# Fitting an antibody to a mixed surface on YaaA

How does an antibody grip a surface where charged side chains, exposed backbone and small greasy patches lie side by side? Covering the greasy parts is favorable, but each polar group that loses its water needs a new partner. This site on the bacterial S4 domain-containing protein YaaA poses that problem.

Target sequence: MTKINTDYITLGQLLKIENIVGSGGEVKLIINSLDILVNGVKENRRGRKLYPNDLIEINGQKFTIEK

Starting antibody Fv: VH: QVQLVQSGAEVKKPGASVKVSCKASGYTSFYYKFNWMRQAPGQGLEWMGWILPFRGWTTYADKFQGRVTFTLDTSISTAYMELSRLRSDDTAVYYCARGKNPKTNSLDYWGQGTLVTVSS VL: DVVMTQSPLSLPVTLGQPASISCRSSQSLLLSSGDLFLHWYLQKPGQSPQLLIYLASNRASGVPDRFSGSGSGTDFTLKISRVEAEDVGVYYCMQAFYVSRTFGQGTKLEIK

In silico complex, binder last:
Amino acid sequence: MTKINTDYITLGQLLKIENIVGSGGEVKLIINSLDILVNGVKENRRGRKLYPNDLIEINGQKFTIEK
Amino acid sequence: QVQLVQSGAEVKKPGASVKVSCKASGYTSFYYKFNWMRQAPGQGLEWMGWILPFRGWTTYADKFQGRVTFTLDTSISTAYMELSRLRSDDTAVYYCARGKNPKTNSLDYWGQGTLVTVSS
Amino acid sequence: DVVMTQSPLSLPVTLGQPASISCRSSQSLLLSSGDLFLHWYLQKPGQSPQLLIYLASNRASGVPDRFSGSGSGTDFTLKISRVEAEDVGVYYCMQAFYVSRTFGQGTKLEIK
Repeated sequence: MTKINTDYITLGQLLKIENIVGSGGEVKLIINSLDILVNGVKENRRGRKLYPNDLIEINGQKFTIEK
Repeated sequence: QVQLVQSGAEVKKPGASVKVSCKASGYTSFYYKFNWMRQAPGQGLEWMGWILPFRGWTTYADKFQGRVTFTLDTSISTAYMELSRLRSDDTAVYYCARGKNPKTNSLDYWGQGTLVTVSS
Repeated sequence: DVVMTQSPLSLPVTLGQPASISCRSSQSLLLSSGDLFLHWYLQKPGQSPQLLIYLASNRASGVPDRFSGSGSGTDFTLKISRVEAEDVGVYYCMQAFYVSRTFGQGTKLEIK
């Protein structure tokens, strides 16, 4: 569960918040090598907006967004 | 030009373990998943899982969870698949494969296969 | 769990005639970009599998243009416009949309 205090975060921001990557530069290098689903739909754009109650799956690990 | 060269055939008894190697030559990058598949005699391809050199992340197919382990030795560009508690129905050719473009998840390069025979 | 179902499982074909192989997915393989995460492989007798078609419709390098692929979110077709002797083998579809990849059962193409 990832808590946010904004209306949304981006997929790239989630990767950083969850310590999957250490920096925004690292997001660009690795994102296409991750198997990512947002609400069951494949996604590889780091700018994809993620809203409260979205379910994100990264390499089989599940994350949810909560305000 | 990428080549995947696997270790040689193995004969094992039930209950033993086997470790198959897959050495990548040519251009390599730690952003490409090494996938493992197997094919029992006369049967279809079965995906076993993959390992991503970046952070050594692994995903195993549910059927093999708890019996299979993927590892890497990045210093020699070699991936390993170890299958434990072998049964006769684990007799198969084991393949490693890797993609050309991580965006597609396609398997563009395949090893030559490693026959593992499990018999009493 | 995504199930991939091929038909037919056995495909005898006369040399020079067209062939068609169907693959159905239990779940959609369509990315929002329009890409379909379905790949086709050929395993010739005694050989490792080789990639034929990626993302439903793109021929891999070196694959003759008599091979073509098409599909929608769950239904996919591989076509061979004129079967040649070198096309003998087992054809597999594979979904790569979900983290756990899944192969179809295979379609054995033979010259009759």

Every statement about binding here comes from a prediction of the interface, so structures and outcomes alike are computed, not measured. Residues are numbered sequentially along each chain. Each round makes its swaps on the running best and is compared with it.

## Round 1: heavy-chain K103Y / light-chain F37Y

Heavy-chain K103 rests on target N32, and light-chain F37 on target K42. What happens when both become tyrosine?

The pair ranks better and becomes the running best. Heavy-chain Y103 covers target N44 as well as N32, while light-chain Y37 stays on K42. The broader face at 103 may explain the gain, though neither swap is isolated here.

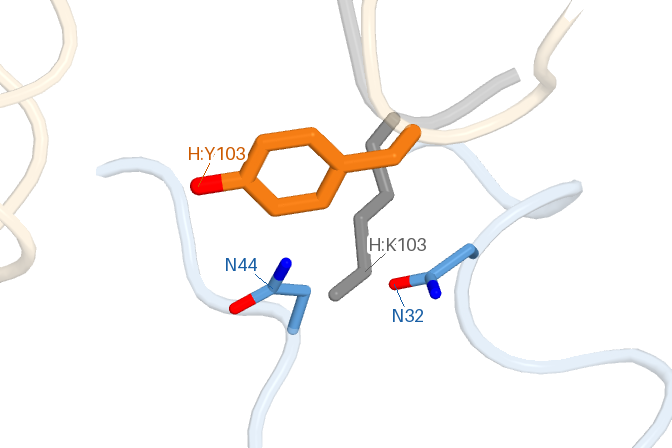
Heavy-chain K103Y near target N32 and N44, with the old side chain gray, the new one orange and the target's residues blue. Only one of the repeated predictions is pictured each time, with dashes for its possible hydrogen bonds; only those that persist from model to model count as bonds in the text.

## Round 2: light-chain Y98K

Light-chain Y98 lies against target L37. Can lysine take its place?

This swap is expected to hurt and is dropped. Lysine only grazes target L37 and G40, probably because a flexible, charged chain covers leucine less well than a ring does.

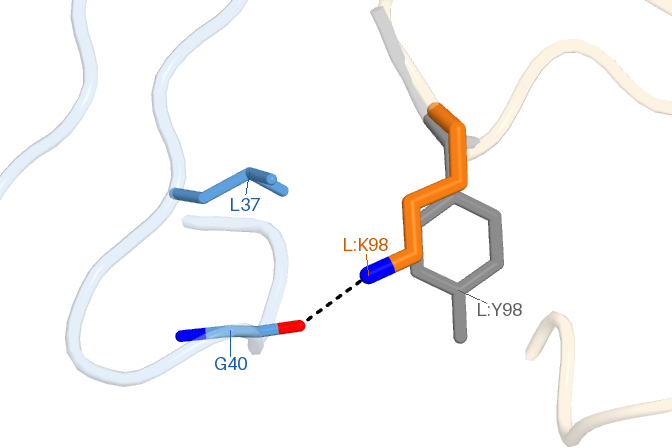
Light-chain Y98K beside target L37 and G40.

## Round 3: heavy-chain R55V

Heavy-chain R55 hydrogen-bonds to the backbone of target N19 and I20 and forms a salt bridge with E26. How does valine fare there?

It ranks far worse, so arginine stays. The complex cannot be modelled with confidence, but valine's lack of reach, charge and hydrogen-bond donors is a plausible cause.

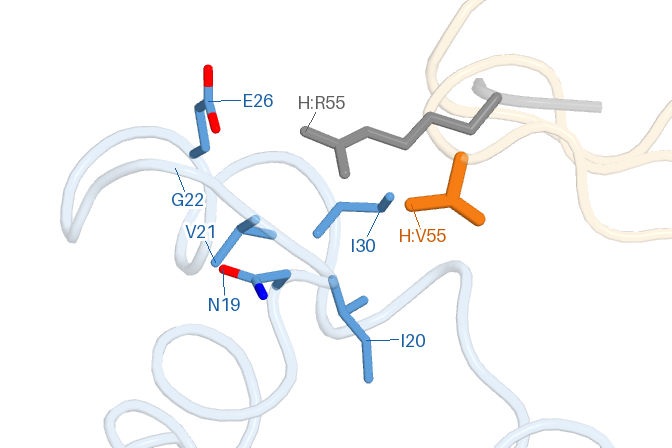
Heavy-chain R55V near target N19, I20 and E26.

## Round 4: heavy-chain W57Y / light-chain F97L

Heavy-chain W57 covers target I20 and L34, and light-chain F97 meets target K42. What do the smaller tyrosine and leucine do?

Together they rank worse and are set aside. Tyrosine keeps target I20 and bonds to its backbone but loses L34, while leucine still meets K42. Reduced nonpolar coverage at either position could be responsible.

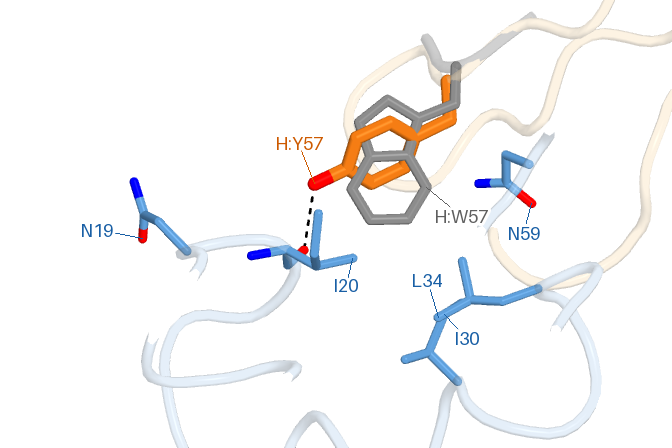
Heavy-chain W57Y among target I20, L34 and N59.

## Round 5: heavy-chain R55D/W57Y

Heavy-chain R55 engages target N19, I20 and E26, while heavy-chain W57 leans on I20 and L34. What if they become aspartate and tyrosine?

The variant ranks far worse and is discarded. No reliable pose emerges. A negative charge near target E26 may be repelled, although the tyrosine could contribute too.

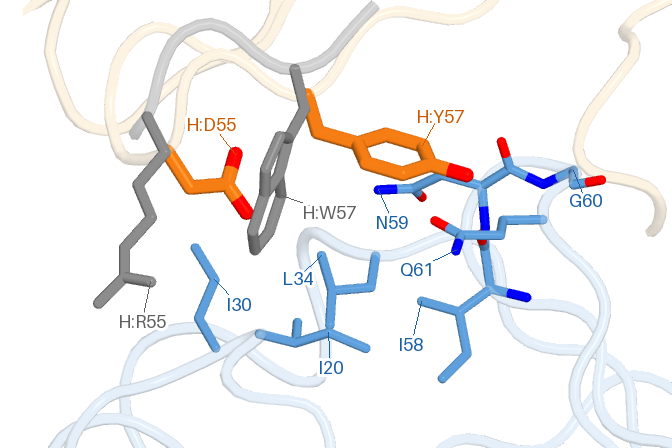
Heavy-chain R55D/W57Y laid onto the earlier design's pose, near target I20, L34 and N59.

## Round 6: light-chain R101S

Light-chain R101 forms a salt bridge with target D35. Is a small polar serine an alternative?

Serine is expected to hurt greatly, and arginine remains. The antibody's placement becomes uncertain. The likely cause is that serine can neither reach as far toward D35 nor offset its charge.

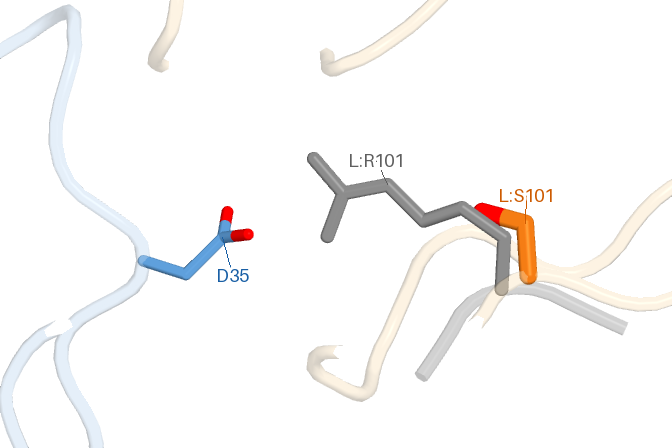
Light-chain R101S beside target D35.

## Round 7: light-chain F97Y

Light-chain F97 sits against target K42. What does adding a hydroxyl to its ring do?

Tyrosine ranks better and joins the running best. It touches target L37 as well as K42 and makes hydrogen bonds with K42 involving the backbone of each partner. A ring with a polar tip seems to suit this partly greasy, partly polar patch.

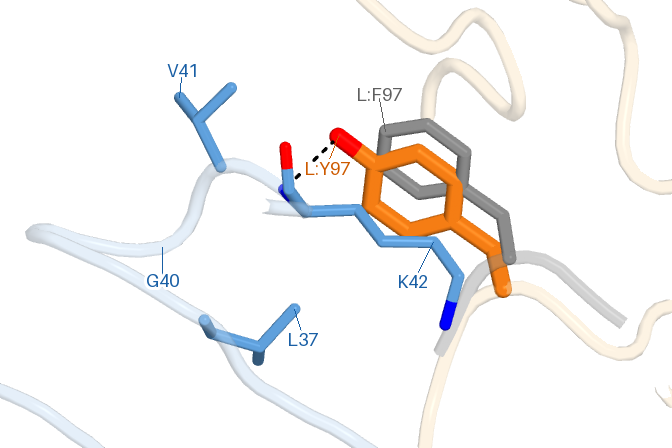
Light-chain F97Y with target L37, G40, V41 and K42.

## Round 8: heavy-chain L52I / light-chain Y37W

Heavy-chain L52 only brushes target S33, L34 and N59, and light-chain Y37 rests on target K42. How do isoleucine and tryptophan compare?

They rank far worse, and neither is kept. Isoleucine brushes only N59, and tryptophan stays on K42. Heavy-chain Y31 and K33 both lose hydrogen bonds to target S33, suggesting that the altered shapes disturb the neighboring fit.

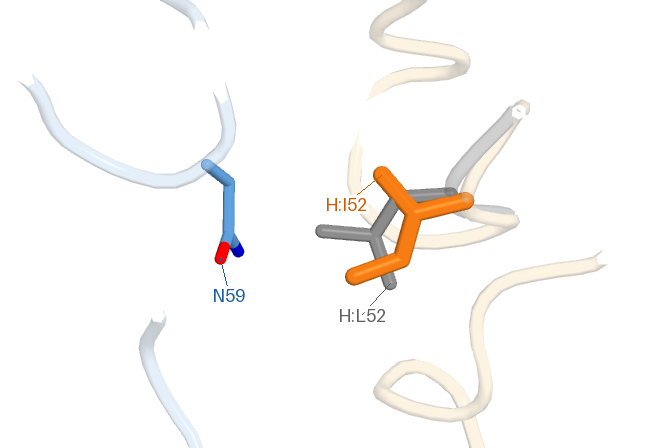
Heavy-chain L52I near target N59, with the old binder laid onto the new pose.

## Round 9: light-chain Y37W

With light-chain Y37 still against target K42, what does tryptophan do alone?

It ranks worse, so tyrosine stays. The larger ring still meets K42, and the contacts do not explain the decline. Because the previous pair falls further, heavy-chain L52I probably adds a penalty there.

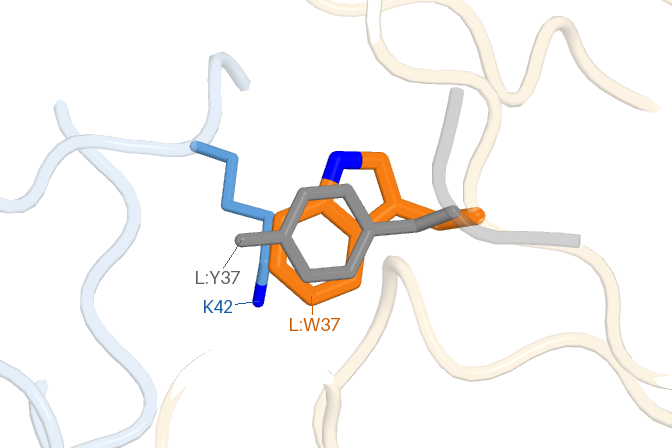
Light-chain Y37W beside target K42.

## Round 10: heavy-chain R55K

Heavy-chain R55 now lies on target I20 and bonds to the backbone of N19 and I20. Can lysine do that job?

The ranking is about the same, and the running best keeps arginine. Lysine retains the N19 bond and the I20 packing, so a long, positive donor appears sufficient.

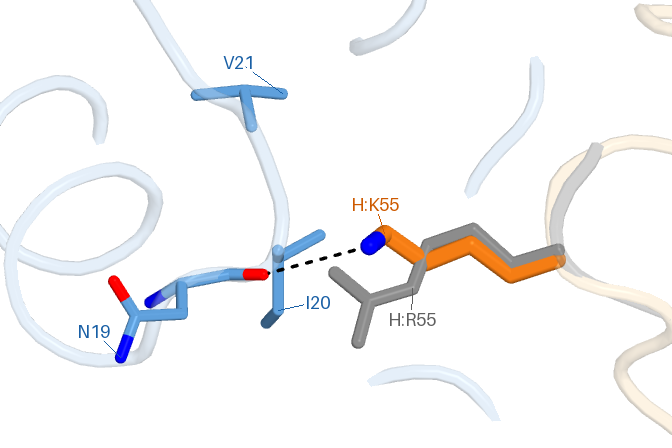
Heavy-chain R55K near target N19, I20 and V21.

## Round 11: heavy-chain Y103S / light-chain A96Q

Heavy-chain Y103 covers target N32, while light-chain A96 hardly reaches target K42. What follows from shrinking the first to serine and lengthening the second to glutamine?

The combination is expected to hurt greatly and is dropped. Serine loses N32 and only skims N44, and glutamine still hardly reaches K42. Light-chain R101 also ends up near the positive K42. Lost packing and charge repulsion may both matter.

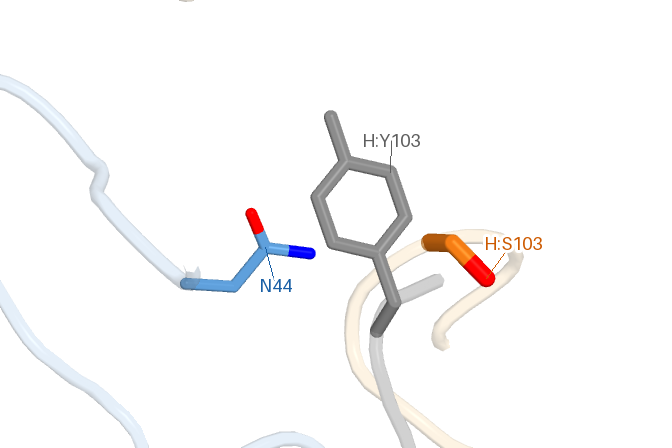
Heavy-chain Y103S near target N44, with the old binder laid onto the new pose.

## Round 12: heavy-chain R55N/T59Q

Heavy-chain R55 bonds to the target backbone at N19 and I20, and heavy-chain T59 does so at N59. Can two amides, asparagine and glutamine, substitute?

This pair ranks worse and is not carried forward. Asparagine finds no lasting contact, and glutamine merely grazes target N59 and G60. Both can form hydrogen bonds, but their lengths probably misplace the donors.

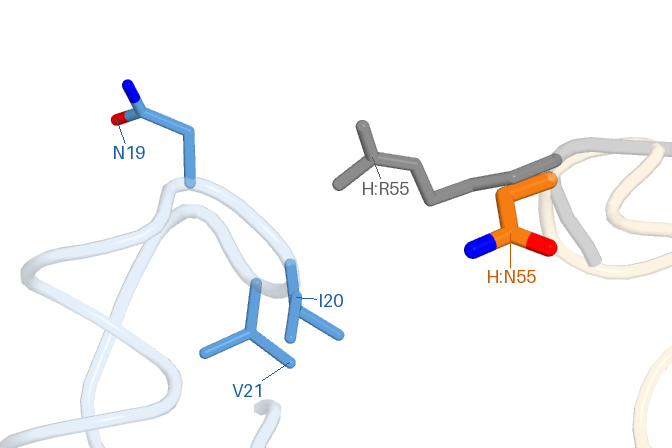
Heavy-chain R55N near target N19, I20 and V21.

## Round 13: light-chain Y37E

Light-chain Y37 lies against the positive target K42. What about a negative glutamate there?

Glutamate ranks far worse and is rejected. It scarcely contacts K42 and forms no salt bridge, while K42 sits close to the like charge of light-chain R101. This position seems to need a ring against the lysine more than an opposite charge.

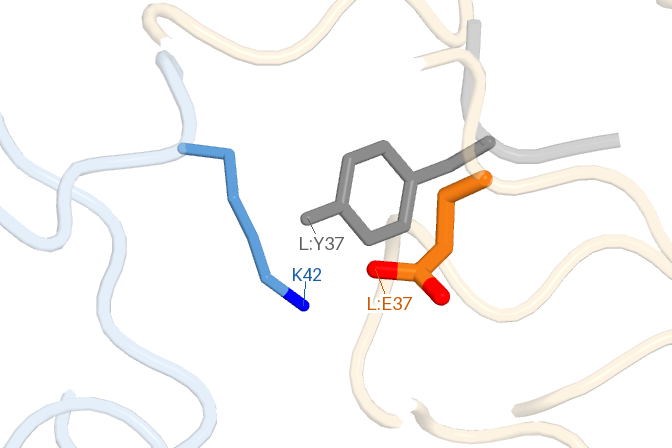
Light-chain Y37E beside target K42.

## Round 14: light-chain L31S

Light-chain L31 also presses on target K42. What happens when it shrinks to serine?

The design ranks far better and becomes the running best. Serine still touches K42, and its neighbor, light-chain S32, now hydrogen-bonds to target E43 and the K42 backbone. Removing bulk probably lets the loop settle closer. The gain comes even though heavy-chain R55 loses its bond to target N19 and its packing on I20.

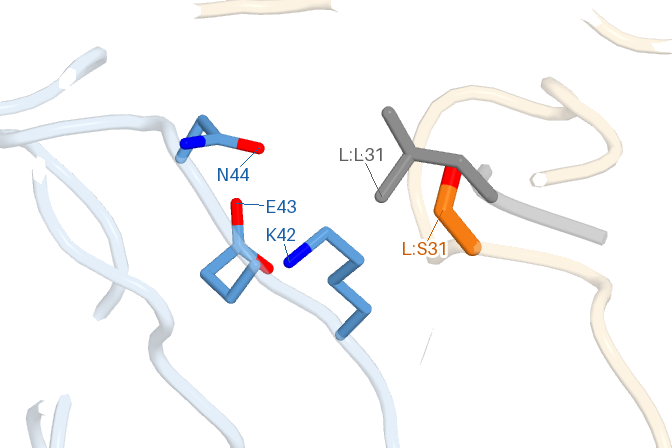
Light-chain L31S with target K42, E43 and N44.

## Round 15: light-chain Y97H/V99I

Light-chain Y97 now covers target L37, V41 and K42 and bonds to the G40 and K42 backbone. Light-chain V99 meets target D35 and N59. How do histidine and isoleucine fare?

Little change is expected, and the running best stands. Histidine gives up L37 and G40, while isoleucine adds L37 and G60. The gains and losses may cancel.

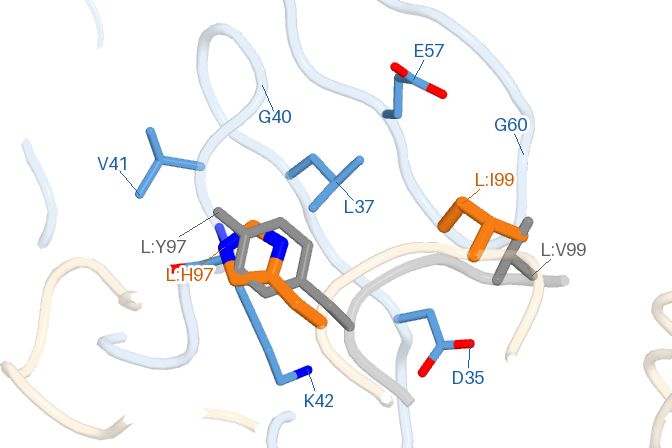
Light-chain Y97H/V99I with target D35, L37, V41, K42 and G60.

## Round 16: light-chain Y37F/Y97F

Both light-chain tyrosines touch target K42, and Y97 also bonds to the target backbone. What if both lose their hydroxyls?

The variant ranks about level, so the tyrosines stay. Both phenylalanines preserve the packing, although the hydrogen bonds at 97 vanish. With light-chain S31 present, the rings seem to matter more than their hydroxyls, so the benefit in round 7 may depend on context.

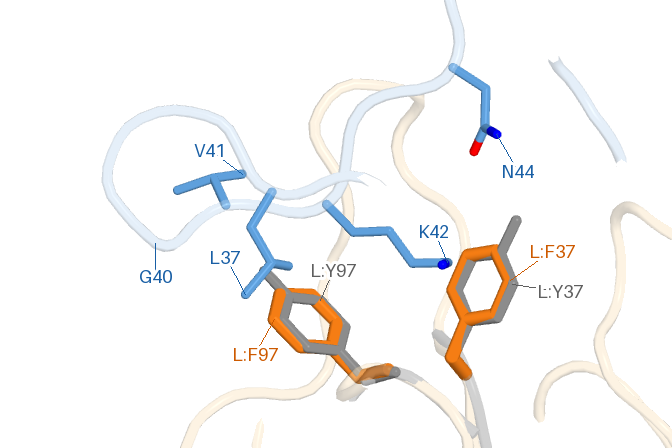
Light-chain Y37F/Y97F near target L37, G40, V41 and K42.

## Round 17: heavy-chain L52S/W57Y

Heavy-chain L52 lightly touches target S33, L34 and N59, while heavy-chain W57 lies across I20, I58 and N59. What do serine and tyrosine bring?

They are expected to hurt greatly and are discarded. Serine only skims N59. Tyrosine keeps N59 and bonds to target Q61 but leaves both isoleucines. Lost hydrophobic bulk is a likely cause, though each swap's share is unknown.

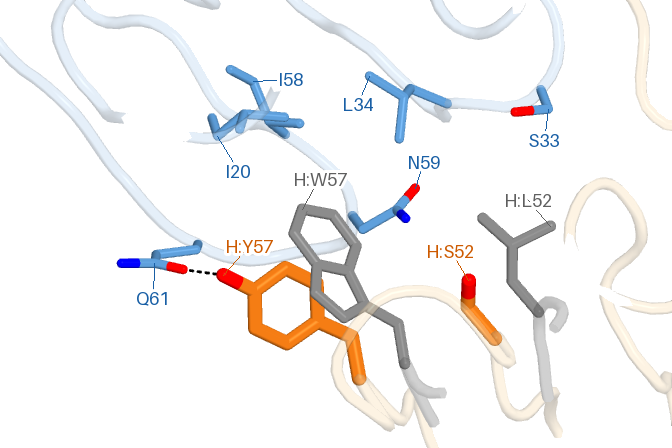
Heavy-chain L52S/W57Y among target I20, L34, I58, N59 and Q61.

## Round 18: light-chain Y97L

Light-chain Y97 spans target L37, G40, V41 and K42. Can leucine fill the same space?

Leucine ranks worse, and tyrosine remains. Only the packing on K42 survives. Since the phenylalanine and histidine variants hold level, a flat ring is probably what leucine lacks.

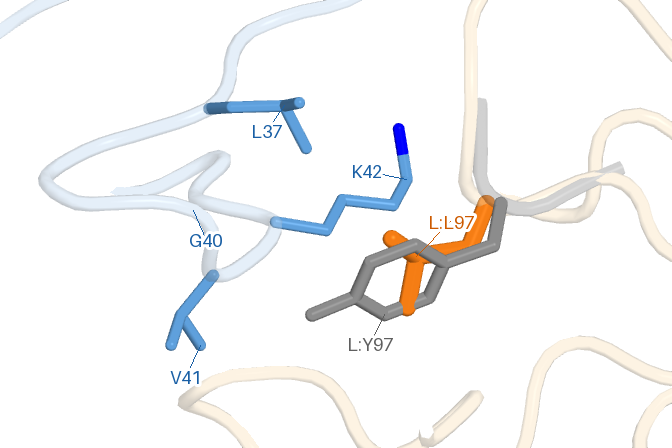
Light-chain Y97L with target L37, G40, V41 and K42.

## The resulting design

The overall best comes from round 14 and carries heavy-chain K103Y with light-chain L31S/F37Y/F97Y. It ranks far better than the start, and its interface is predicted with confidence.

Final sequence: VH: QVQLVQSGAEVKKPGASVKVSCKASGYTSFYYKFNWMRQAPGQGLEWMGWILPFRGWTTYADKFQGRVTFTLDTSISTAYMELSRLRSDDTAVYYCARGKNPYTNSLDYWGQGTLVTVSS VL: DVVMTQSPLSLPVTLGQPASISCRSSQSLLSSSGDLYLHWYLQKPGQSPQLLIYLASNRASGVPDRFSGSGSGTDFTLKISRVEAEDVGVYYCMQAYYVSRTFGQGTKLEIK

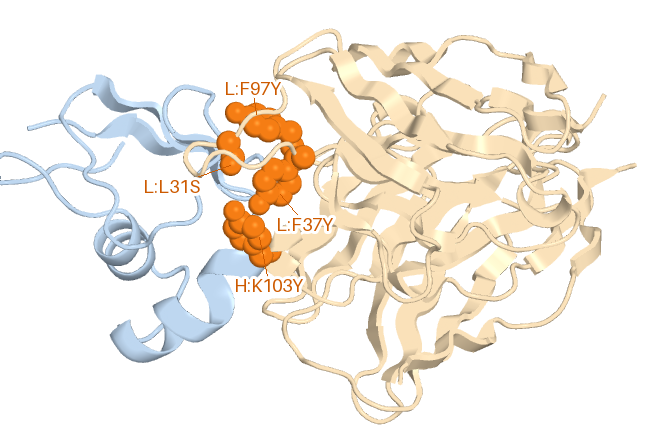
The whole final complex, with the target pale blue, the binder pale orange and side chains that differ from the start as orange spheres.

## What this target wants

Around target K42, the predictions favor a small residue at light-chain 31, which appears to let light-chain S32 reach the target backbone. They also favor single aromatic rings at light-chain 37 and 97, and tyrosine at light-chain 98 against target L37. Target D35 is met by positive partners, light-chain R101 and heavy-chain K33, though only the former is varied here.

On the heavy chain, the favored design keeps L52 and lays W57 over target I20 and I58. Heavy-chain Y103 covers target N32 and N44. Evidence for all three comes from paired swaps. Heavy-chain Y31 and F54, both unvaried, cover the helix around target I30. Arginine or lysine is preferred at heavy-chain 55, even though its contacts fade in the final model.

The predictions argue against removing the positive charge at heavy-chain 55 or light-chain 101, putting glutamate or tryptophan at light-chain 37, and trading contact rings for non-aromatic side chains. Even a position with little direct contact, such as heavy-chain 52, calls for caution.